Mutations in a nanobody directed at a yeast C2H2-type domain-containing protein

The target was a C2H2-type domain-containing protein from the yeast family Debaryomycetaceae, and the sequence used may represent one domain of it. The site consisted of helical residues and nearby loops, mixing hydrophobic side chains with polar and charged ones.

Target sequence: MKRLRDDSEPQSLEPTGPTIPPIAGAPIQCPDCLAHFTDYASFELHVYNHNFTCHECNKSFPSKAFLNLHIDENHNPFLKIKQERGEKIFKCFLYSQDGCTKVCSSPKKRRLHMIDKHGYPKTFHFEVVNRGMK

Starting nanobody (VHH) sequence: DVQLVESGGGSVQAGGSLRLSCAASGRTYSIEDRAWFRQAPGKEREFVVAIEKSDGSTSYADSVKGRFTISVDNAKDTVYLQMNSLKPEDTAVYYCAAETYDFRLDRNVYYWGLGTQVTVSS

Predicted structure:
């Protein structure tokens, strides 16, 4: 007289994270602290204090993962050597040894992978890896 | 965490030879790969040669293949570039590079030397 094993455990494949309520008139919140901003330009200047900054080109990135992808793809000479040998170097944005292990041969193929496999919107700013945040 | 110092650069006539050295210091036990690059005035830095620590495999740029040889002395944490049959187009600043794994950052990290000038005159 037991329930089916999986009927009480829908797998939560994503962590339940808190949603931070928007503040009227200042809807943009810094992901690293509780500061709020009315416009993107003020937000962008603020996140330089929390941001992951590339020491080679001084561009800023929204996470350690994006900074690491940027350095690998734009500055690491050893990954360029591997790419020229025909190795794939463009890791999934969600790459982890316990999760997605996809490595793509081009940024375009990675974009398609993110859309098709991870449900990213086509409007996502995929160029953030190369251009950083403005 | 890793410092690289090149030496052995200088001036030589075409057809001559030079041997560059790159001594590593600091956390040298973590070095996985070593490489040489070069940069001529007004040009982008270009690949010359690499060697992998894991299996000793090497790869050479086509322009230097058969003339240049990379070698490693692991006891001294030093990599060498033997350059034979030098040509005026080999004139450049030569940089050594090393790649390590940094477990604190959970990623590979790379290092550059300061470079050594090689000048080949006709």
């Amino acid at each position: 007289m037991k329930r089916l094993r999986d009927d009480s455990e829908p797998q939560s494949l994503e962590p339940t994270g808190p949603t931070i309520p928007p503040i009227a008139g200042a809807p943009i919140q810094c992901p690293d602290c509780l500061a709020h901003f009315t416009d993107y330009a003020s937000f962008e200047l603020h996140v330089y204090n929390h941001n992951f900054t590339c020491h080679e080109c001084n561009k800023s990135f929204p996470s350690k993962a994006f900074l690491n992808l940027h350095i690998d793809e734009n500055h690491n000479p050893f990954l360029k050597i591997k790419q020229e040998r025909g190795e794939k170097i463009f890791k999934c944005f969600l790459y982890s040894q316990d999760g997605c292990t996809k490595v793509c041969s081009s940024p375009k193929k990675r974009r398609l992978h993110m859309i098709d496999k991870h449900g990213y919107p086509k409007t996502f700013h995929f160029e953030v890896v190369n251009r950083g945040m403005k | 965490d890793v410092q690289l110092v090149e030496s052995g650069g200088g001036s030589v006539q075409a057809g001559g030879s030079l041997r560059l050295s790159c001594a590593a210091s600091g956390r040298t036990y973590s070095i996985e790969d070593r490489a040489w690059f070069r940069q001529a005035p007004g040009k982008e830095r270009e690949f010359v040669v690499a060697i992998e620590k894991s299996d000793g495999s090497t790869s050479y740029a086509d322009s230097v293949k058969g003339r240049f040889t990379i070698s490693v002395d692991n006891a001294k944490d030093t990599v060498y570039l033997q350059m034979n049959s030098l040509k005026p187009e080999d004139t450049a600043v030569y940089y050594c590079a090393a790649e390590t794994y940094d477990f604190r950052l959970d990623r590979n990290v790379y290092y550059w030397g300061l470079g050594t000038q090689v000048t080949v005159s006709s």

All structures and outcomes described here were computed, and no affinity was measured. Residues are numbered sequentially along each chain, without an antibody numbering scheme.

In the starting model, the nanobody covered a hydrophobic patch formed by target Pro77, Phe78 and Ile81. Binder Asp33, Ala35, Ala97 and Glu99 surrounded Phe78, while framework residues Phe37, Phe47 and Trp112 covered the rest of the patch. The binder's CDR3 loop supplied hydrogen bonds, and its Glu52 formed a salt bridge with target Arg85.

The first variant changed binder Tyr110 to Arg in CDR3, and predicted binding was far weaker than for the starting design. The tyrosine had lain against target Glu56, Ile71 and the stretch from His75 to Phe78, with hydrogen bonds to Glu56 and the His75 backbone. The variant could not be placed reliably on the target, possibly because a charge was poorly accommodated beside the hydrophobic patch.

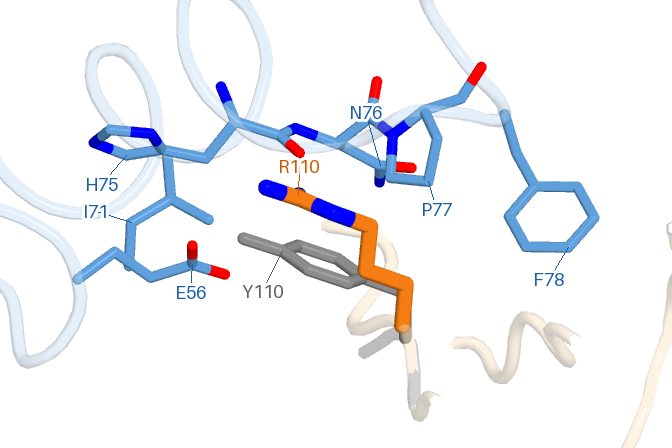
Binder Tyr110 to Arg near target Glu56, Ile71 and Phe78, with the old side chain in gray, the new one in orange and target residues in blue. Only one of the repeated predictions is pictured each time, with dashes for its possible hydrogen bonds; the text goes by what most predictions agree on, which may be fewer bonds.

Mutating binder Tyr110 to Asp also ranked far lower than the start. No dependable pose emerged to show what replaced the ring's contacts. Since both signs of charge fared badly, the cost of shielding a charged group from water was a likelier cause than repulsion from a particular target residue.

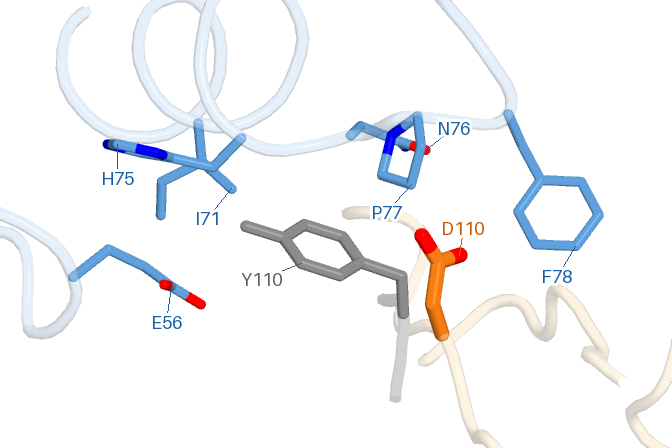
Binder Tyr110 to Asp, shown with target Glu56, Ile71 and His75 through Phe78.

A variant combining Ala98 to Tyr, Glu99 to Phe and Tyr110 to Lys in the binder's CDR3 was predicted to be severely damaging. Ala98 had only grazed target Phe78, whereas Glu99 had rested on that ring and hydrogen-bonded to target Asn76. The new binding geometry was uncertain. Another charge at position 110 fitted the earlier pattern, but its effect could not be separated from those of the two added rings.

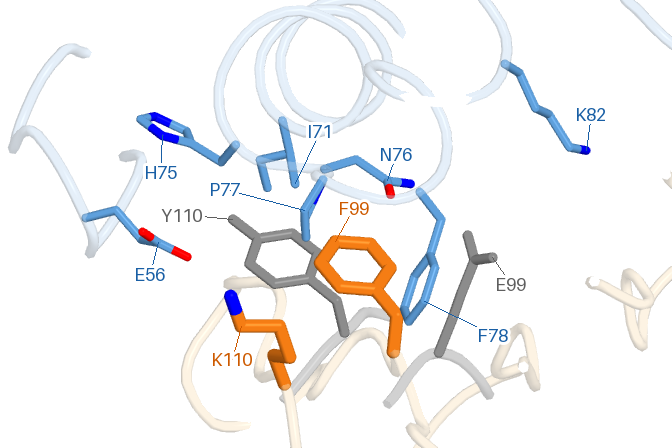
Binder Tyr110 to Lys and Glu99 to Phe, with target residues including Asn76, Phe78 and Lys82.

With binder Asp33 to Glu in CDR1, the modelled interaction got stronger. The glutamate kept the contact with target Phe78 and added a salt bridge to target Arg85, presumably because its extra methylene brought the carboxylate within reach. Elsewhere, binder Ala50 gained packing against target Ile81, binder Glu52 gained packing against Arg85, and binder Glu99 formed a salt bridge with target Lys82. This variant became the best design so far, and Glu33 was carried forward.

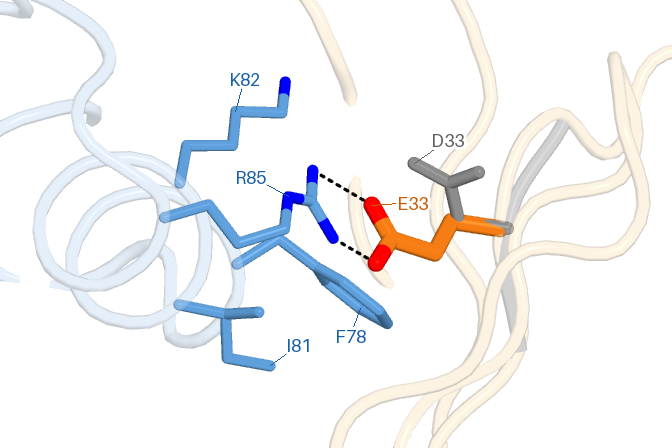
Binder Asp33 to Glu beside target Phe78, Ile81, Lys82 and Arg85.

On that background, binder Ser59 to Gln, Glu99 to Ile and Tyr110 to Arg together greatly reduced predicted binding. Ser59, in CDR2, had made only marginal contact with target Ile81 and Arg85. The other mutations removed the carboxylate that engaged target Asn76 and Lys82 and repeated an arginine that had been damaging alone. Either could have contributed, and the model gave no trustworthy pose to examine.

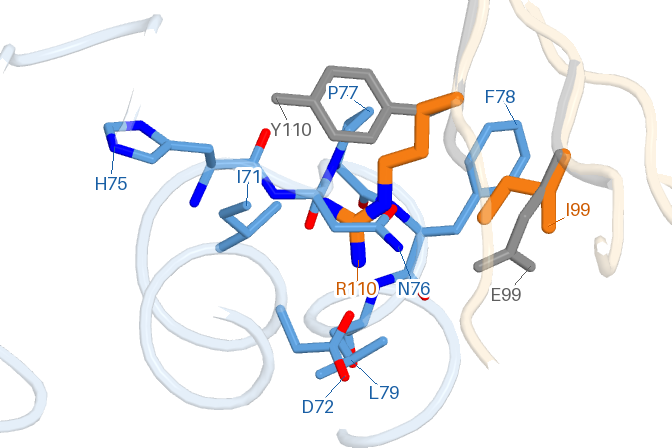
Binder Tyr110 to Arg and Glu99 to Ile, with target Ile71, Asp72 and His75 through Leu79.

The single binder mutation Glu99 to Leu ranked lower than the best design so far. Leucine still lay against target Phe78 but could not keep the hydrogen bond to Asn76 or the salt bridge to Lys82. Binder Glu33 switched from target Arg85 to Lys82, and the packing gained earlier by binder Ala50 and Glu52 disappeared. Hydrophobic contact alone therefore seemed a poor substitute for a glutamate that served both the ring and its polar neighbours.

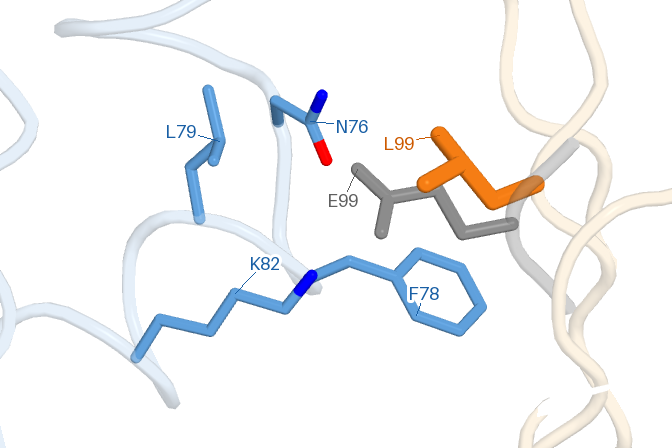
Binder Glu99 to Leu among target Asn76, Phe78, Leu79 and Lys82.

Changing binder Glu33 to Trp left predicted binding essentially unchanged. The indole spread across target Phe78, Ile81, Lys82 and Arg85, but the salt bridge from position 33 to Arg85 was lost, as was the packing of binder Glu52 on that arginine. Broader surface contact apparently offset the missing charge pair. The best design so far kept Glu33.

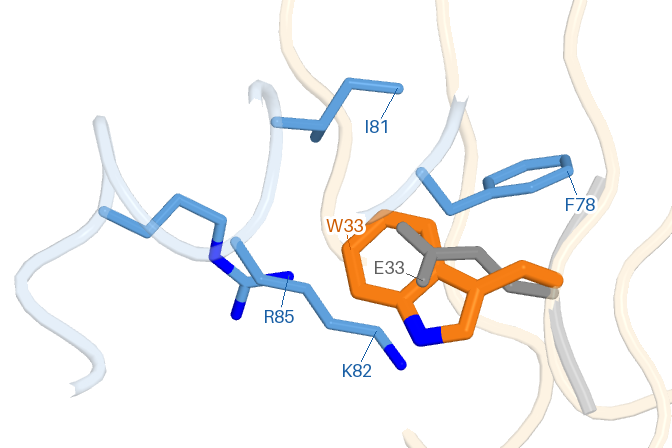
Binder Glu33 to Trp, shown with target Phe78, Ile81, Lys82 and Arg85.

When binder Ala35 to Pro, Ala50 to Pro and Tyr110 to Phe were introduced together, the modelled interaction got much weaker. The alanines, in CDR1 and CDR2, had touched target Phe78 and Ile81 respectively, and the variant had no well-defined binding mode. Proline lacks an amide hydrogen and restricts the backbone, so it may have distorted the strands supporting this face. Phenylalanine also lacked the hydroxyl for hydrogen bonding to target Glu56, leaving the cause unresolved.

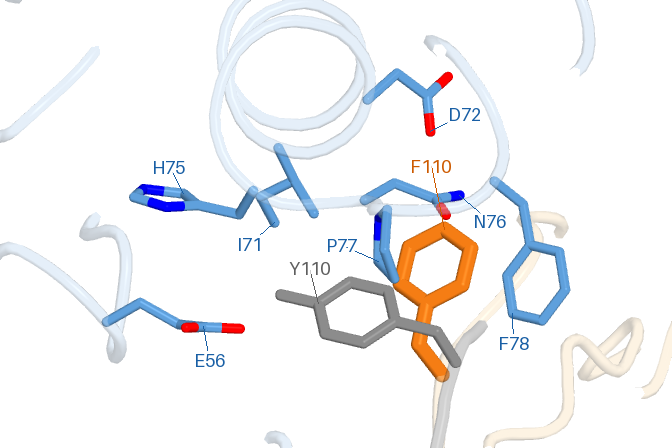
Binder Tyr110 to Phe, with target residues including Glu56, Ile71, His75 and Phe78.

Binder Tyr111 to Phe was predicted to be tolerated, ranking about level with the best design so far. Neither ring at this CDR3 position made a persistent contact with the target, which suggested that the hydroxyl contributed little. The mutation was not retained.

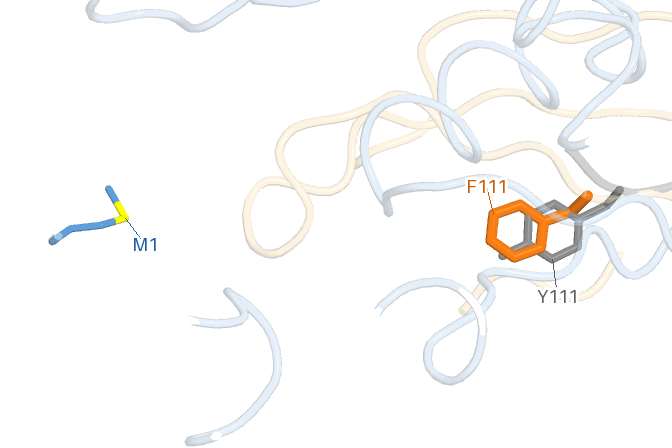
Binder Tyr111 to Phe, drawn with target Met1.

Predicted binding was likewise about the same for the binder combination Ser59 to Tyr, Asn108 to His and Tyr111 to Phe. Tyr59 gained packing against target Arg85, while His108 in CDR3, like the asparagine before it, only brushed target Asp72 and Asn76. Phe111 again had no lasting contact. Binder Ala50 and Glu52 lost their packing on target Ile81 and Arg85, so gains and losses may have cancelled. None of these mutations was carried forward.

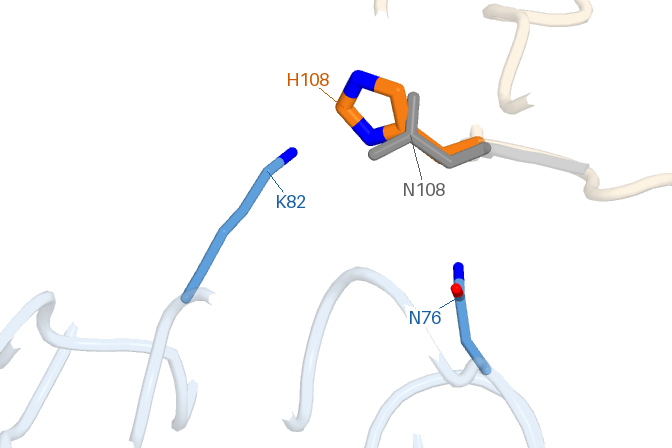
Binder Asn108 to His near target Asn76 and Lys82.

The binder combination Glu52 to Lys, Lys53 to Arg and Tyr110 to Val ranked higher and became the best design so far. In CDR2, Lys52 exchanged the salt bridge with target Arg85 for one with target Glu87, while still lying against Arg85 despite their like charges. Position 53 had no stable target contact before or after. Valine kept only Phe78 among the tyrosine's target partners, but binder Arg107 now reached target Ile71, and binder Arg104 gained a backbone hydrogen bond to target Lys64.

No single mutation could be credited, and all three were kept. The result did show that tyrosine was dispensable at position 110 in this setting, consistent with charge having been the larger problem in the arginine and aspartate variants.

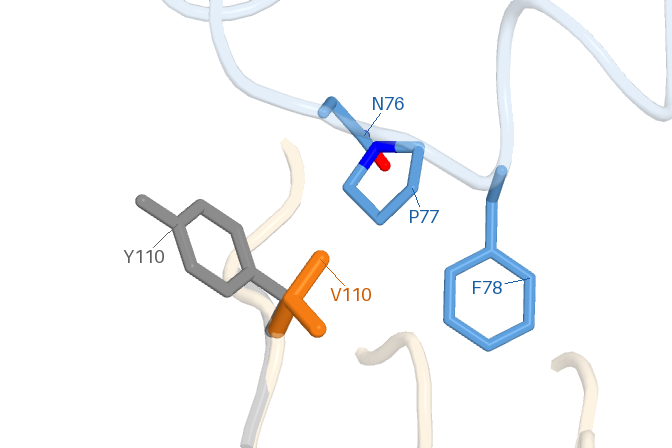
Binder Tyr110 to Val beside target Asn76, Pro77 and Phe78.

Mutation of binder Tyr101 to Ser in this new background made predicted binding weaker. Neither residue contacted the target consistently, so direct contacts did not explain the result. The backbone hydrogen bond between binder Arg104 and target Lys64 was lost, hinting that the ring helped to shape CDR3. Tyr101 was kept.

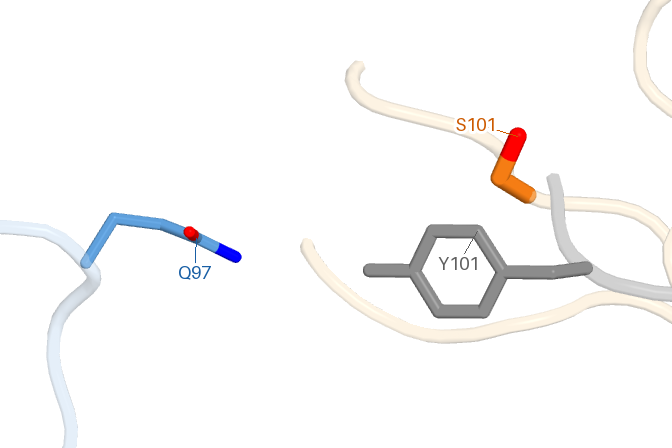
Binder Tyr101 to Ser, drawn with target Gln97.

Binder Glu33 to Phe, Glu99 to Trp and Phe103 to Gln, made together, ranked far below the best design so far. The glutamates had flanked target Phe78 and paired with target Arg85 and Lys82, while Phe103 had no regular partner. No reliable complex was obtained. An aromatic residue had been tolerated at position 33 earlier, so losing both acids or crowding Phe78 with two large rings was a plausible cause, although a role for Gln103 could not be excluded.

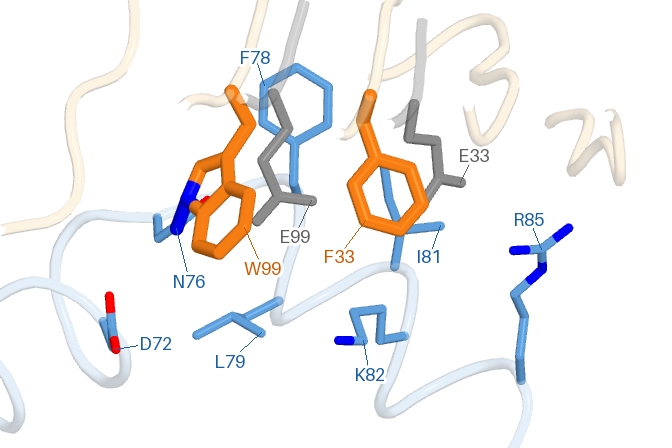
Binder Glu99 to Trp and Glu33 to Phe, with target residues including Asn76, Phe78, Lys82 and Arg85.

Changing binder Asp106 to Ser had no appreciable effect on predicted binding. Both residues at this CDR3 position made only glancing contact with target Asn68, so the charge appeared to matter little in this pose. Asp106 remained in place.

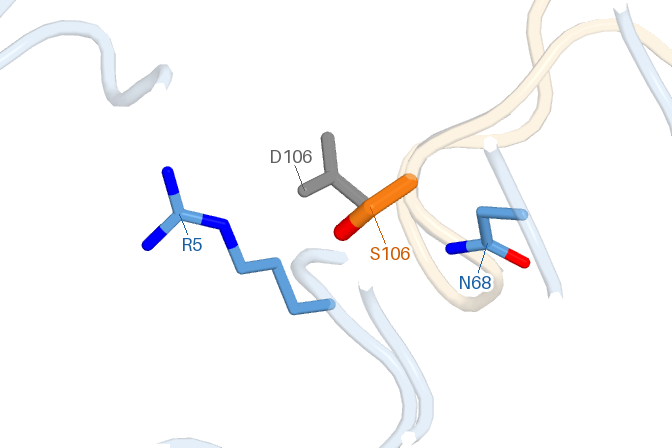
Binder Asp106 to Ser, shown with target Arg5 and Asn68.

With binder Asn108 to Gly, predicted binding was improved. The asparagine had only skimmed target Asp72, Asn76 and Lys82, whereas glycine formed a backbone hydrogen bond to Asp72. Other parts of CDR3 also engaged a target loop: binder Tyr101 and the backbone of binder Asp106 hydrogen-bonded to target Lys91, and binder Phe103 settled against target Gln97. The bond from binder Arg104 to target Lys64 was lost. Glycine's small size and backbone freedom probably let CDR3 fit more closely, and this variant became the best design so far.

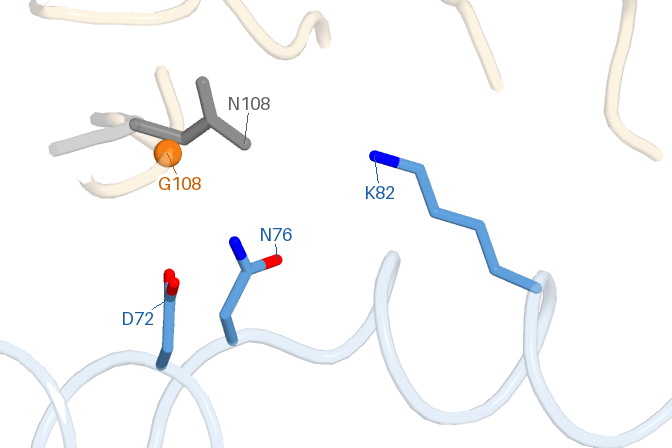
Binder Asn108 to Gly near target Asp72, Asn76 and Lys82.

Binder Arg34 to Leu, in CDR1, reduced predicted binding and was not kept. Both residues were at the edge of contact with target Phe78, and the contacts offered no explanation. An indirect effect on the neighbouring binder residues Glu33 and Ala35 was one possibility.

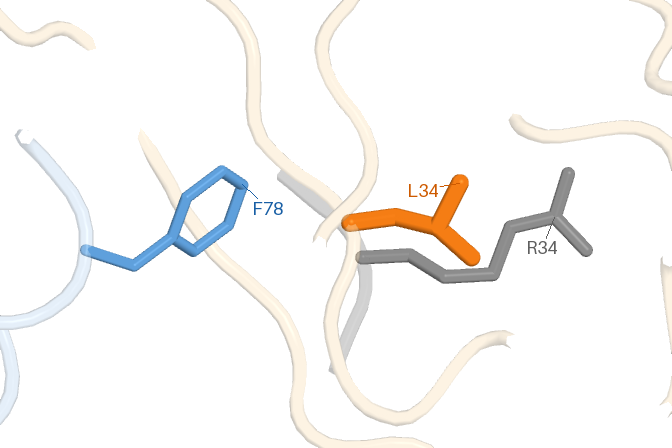
Binder Arg34 to Leu, drawn with target Phe78.

The best design overall carried Asp33 to Glu, Glu52 to Lys, Lys53 to Arg, Asn108 to Gly and Tyr110 to Val. It ranked far higher than the starting nanobody, and its interface was predicted with confidence.

Final nanobody sequence: DVQLVESGGGSVQAGGSLRLSCAASGRTYSIEERAWFRQAPGKEREFVVAIKRSDGSTSYADSVKGRFTISVDNAKDTVYLQMNSLKPEDTAVYYCAAETYDFRLDRGVVYWGLGTQVTVSS

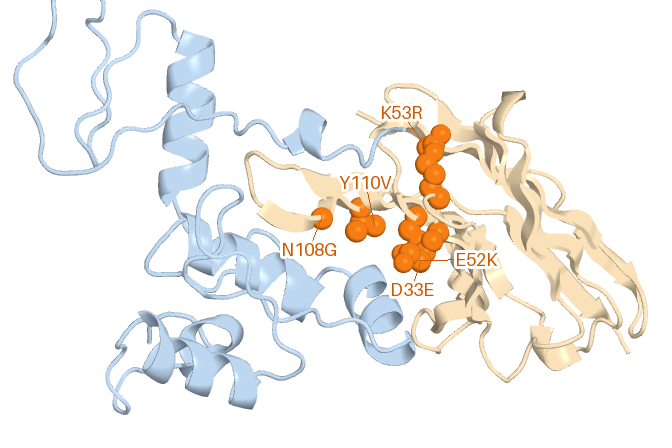
The whole final complex, with the target in pale blue, the binder in pale orange and side chains that differ from the start as orange spheres.

Taken together, the predictions favored a binder that covered target Pro77, Phe78 and Ile81 with nonpolar side chains. Binder Ala35, Ala50, Ala97 and Val110 provided the small residues of this surface, and Phe37, Phe47 and Trp112 the aromatic ones. At its edge, glutamate was favored at binder positions 33 and 99, where it could touch Phe78 while pairing with target Arg85 and Lys82 respectively. Tryptophan was a comparable alternative at position 33. Binder Lys52 reached target Glu87, although its predicted benefit was seen only together with Arg53 and Val110.

In CDR3, the predictions favored glycine at position 108 next to target Asp72, and tyrosine over serine at position 101. In the resulting model, binder Leu105 and Arg107 held target Asn68, while binder Tyr101, Phe103 and Asp106 extended the interface to the target loop bearing Lys91, Tyr95 and Gln97. The binder changes that the predictions argued against were a charge at position 110, a hydrophobic replacement for Glu99 and leucine in place of Arg34. Prolines at positions 35 and 50 were also suspect, though they were tested only in combination.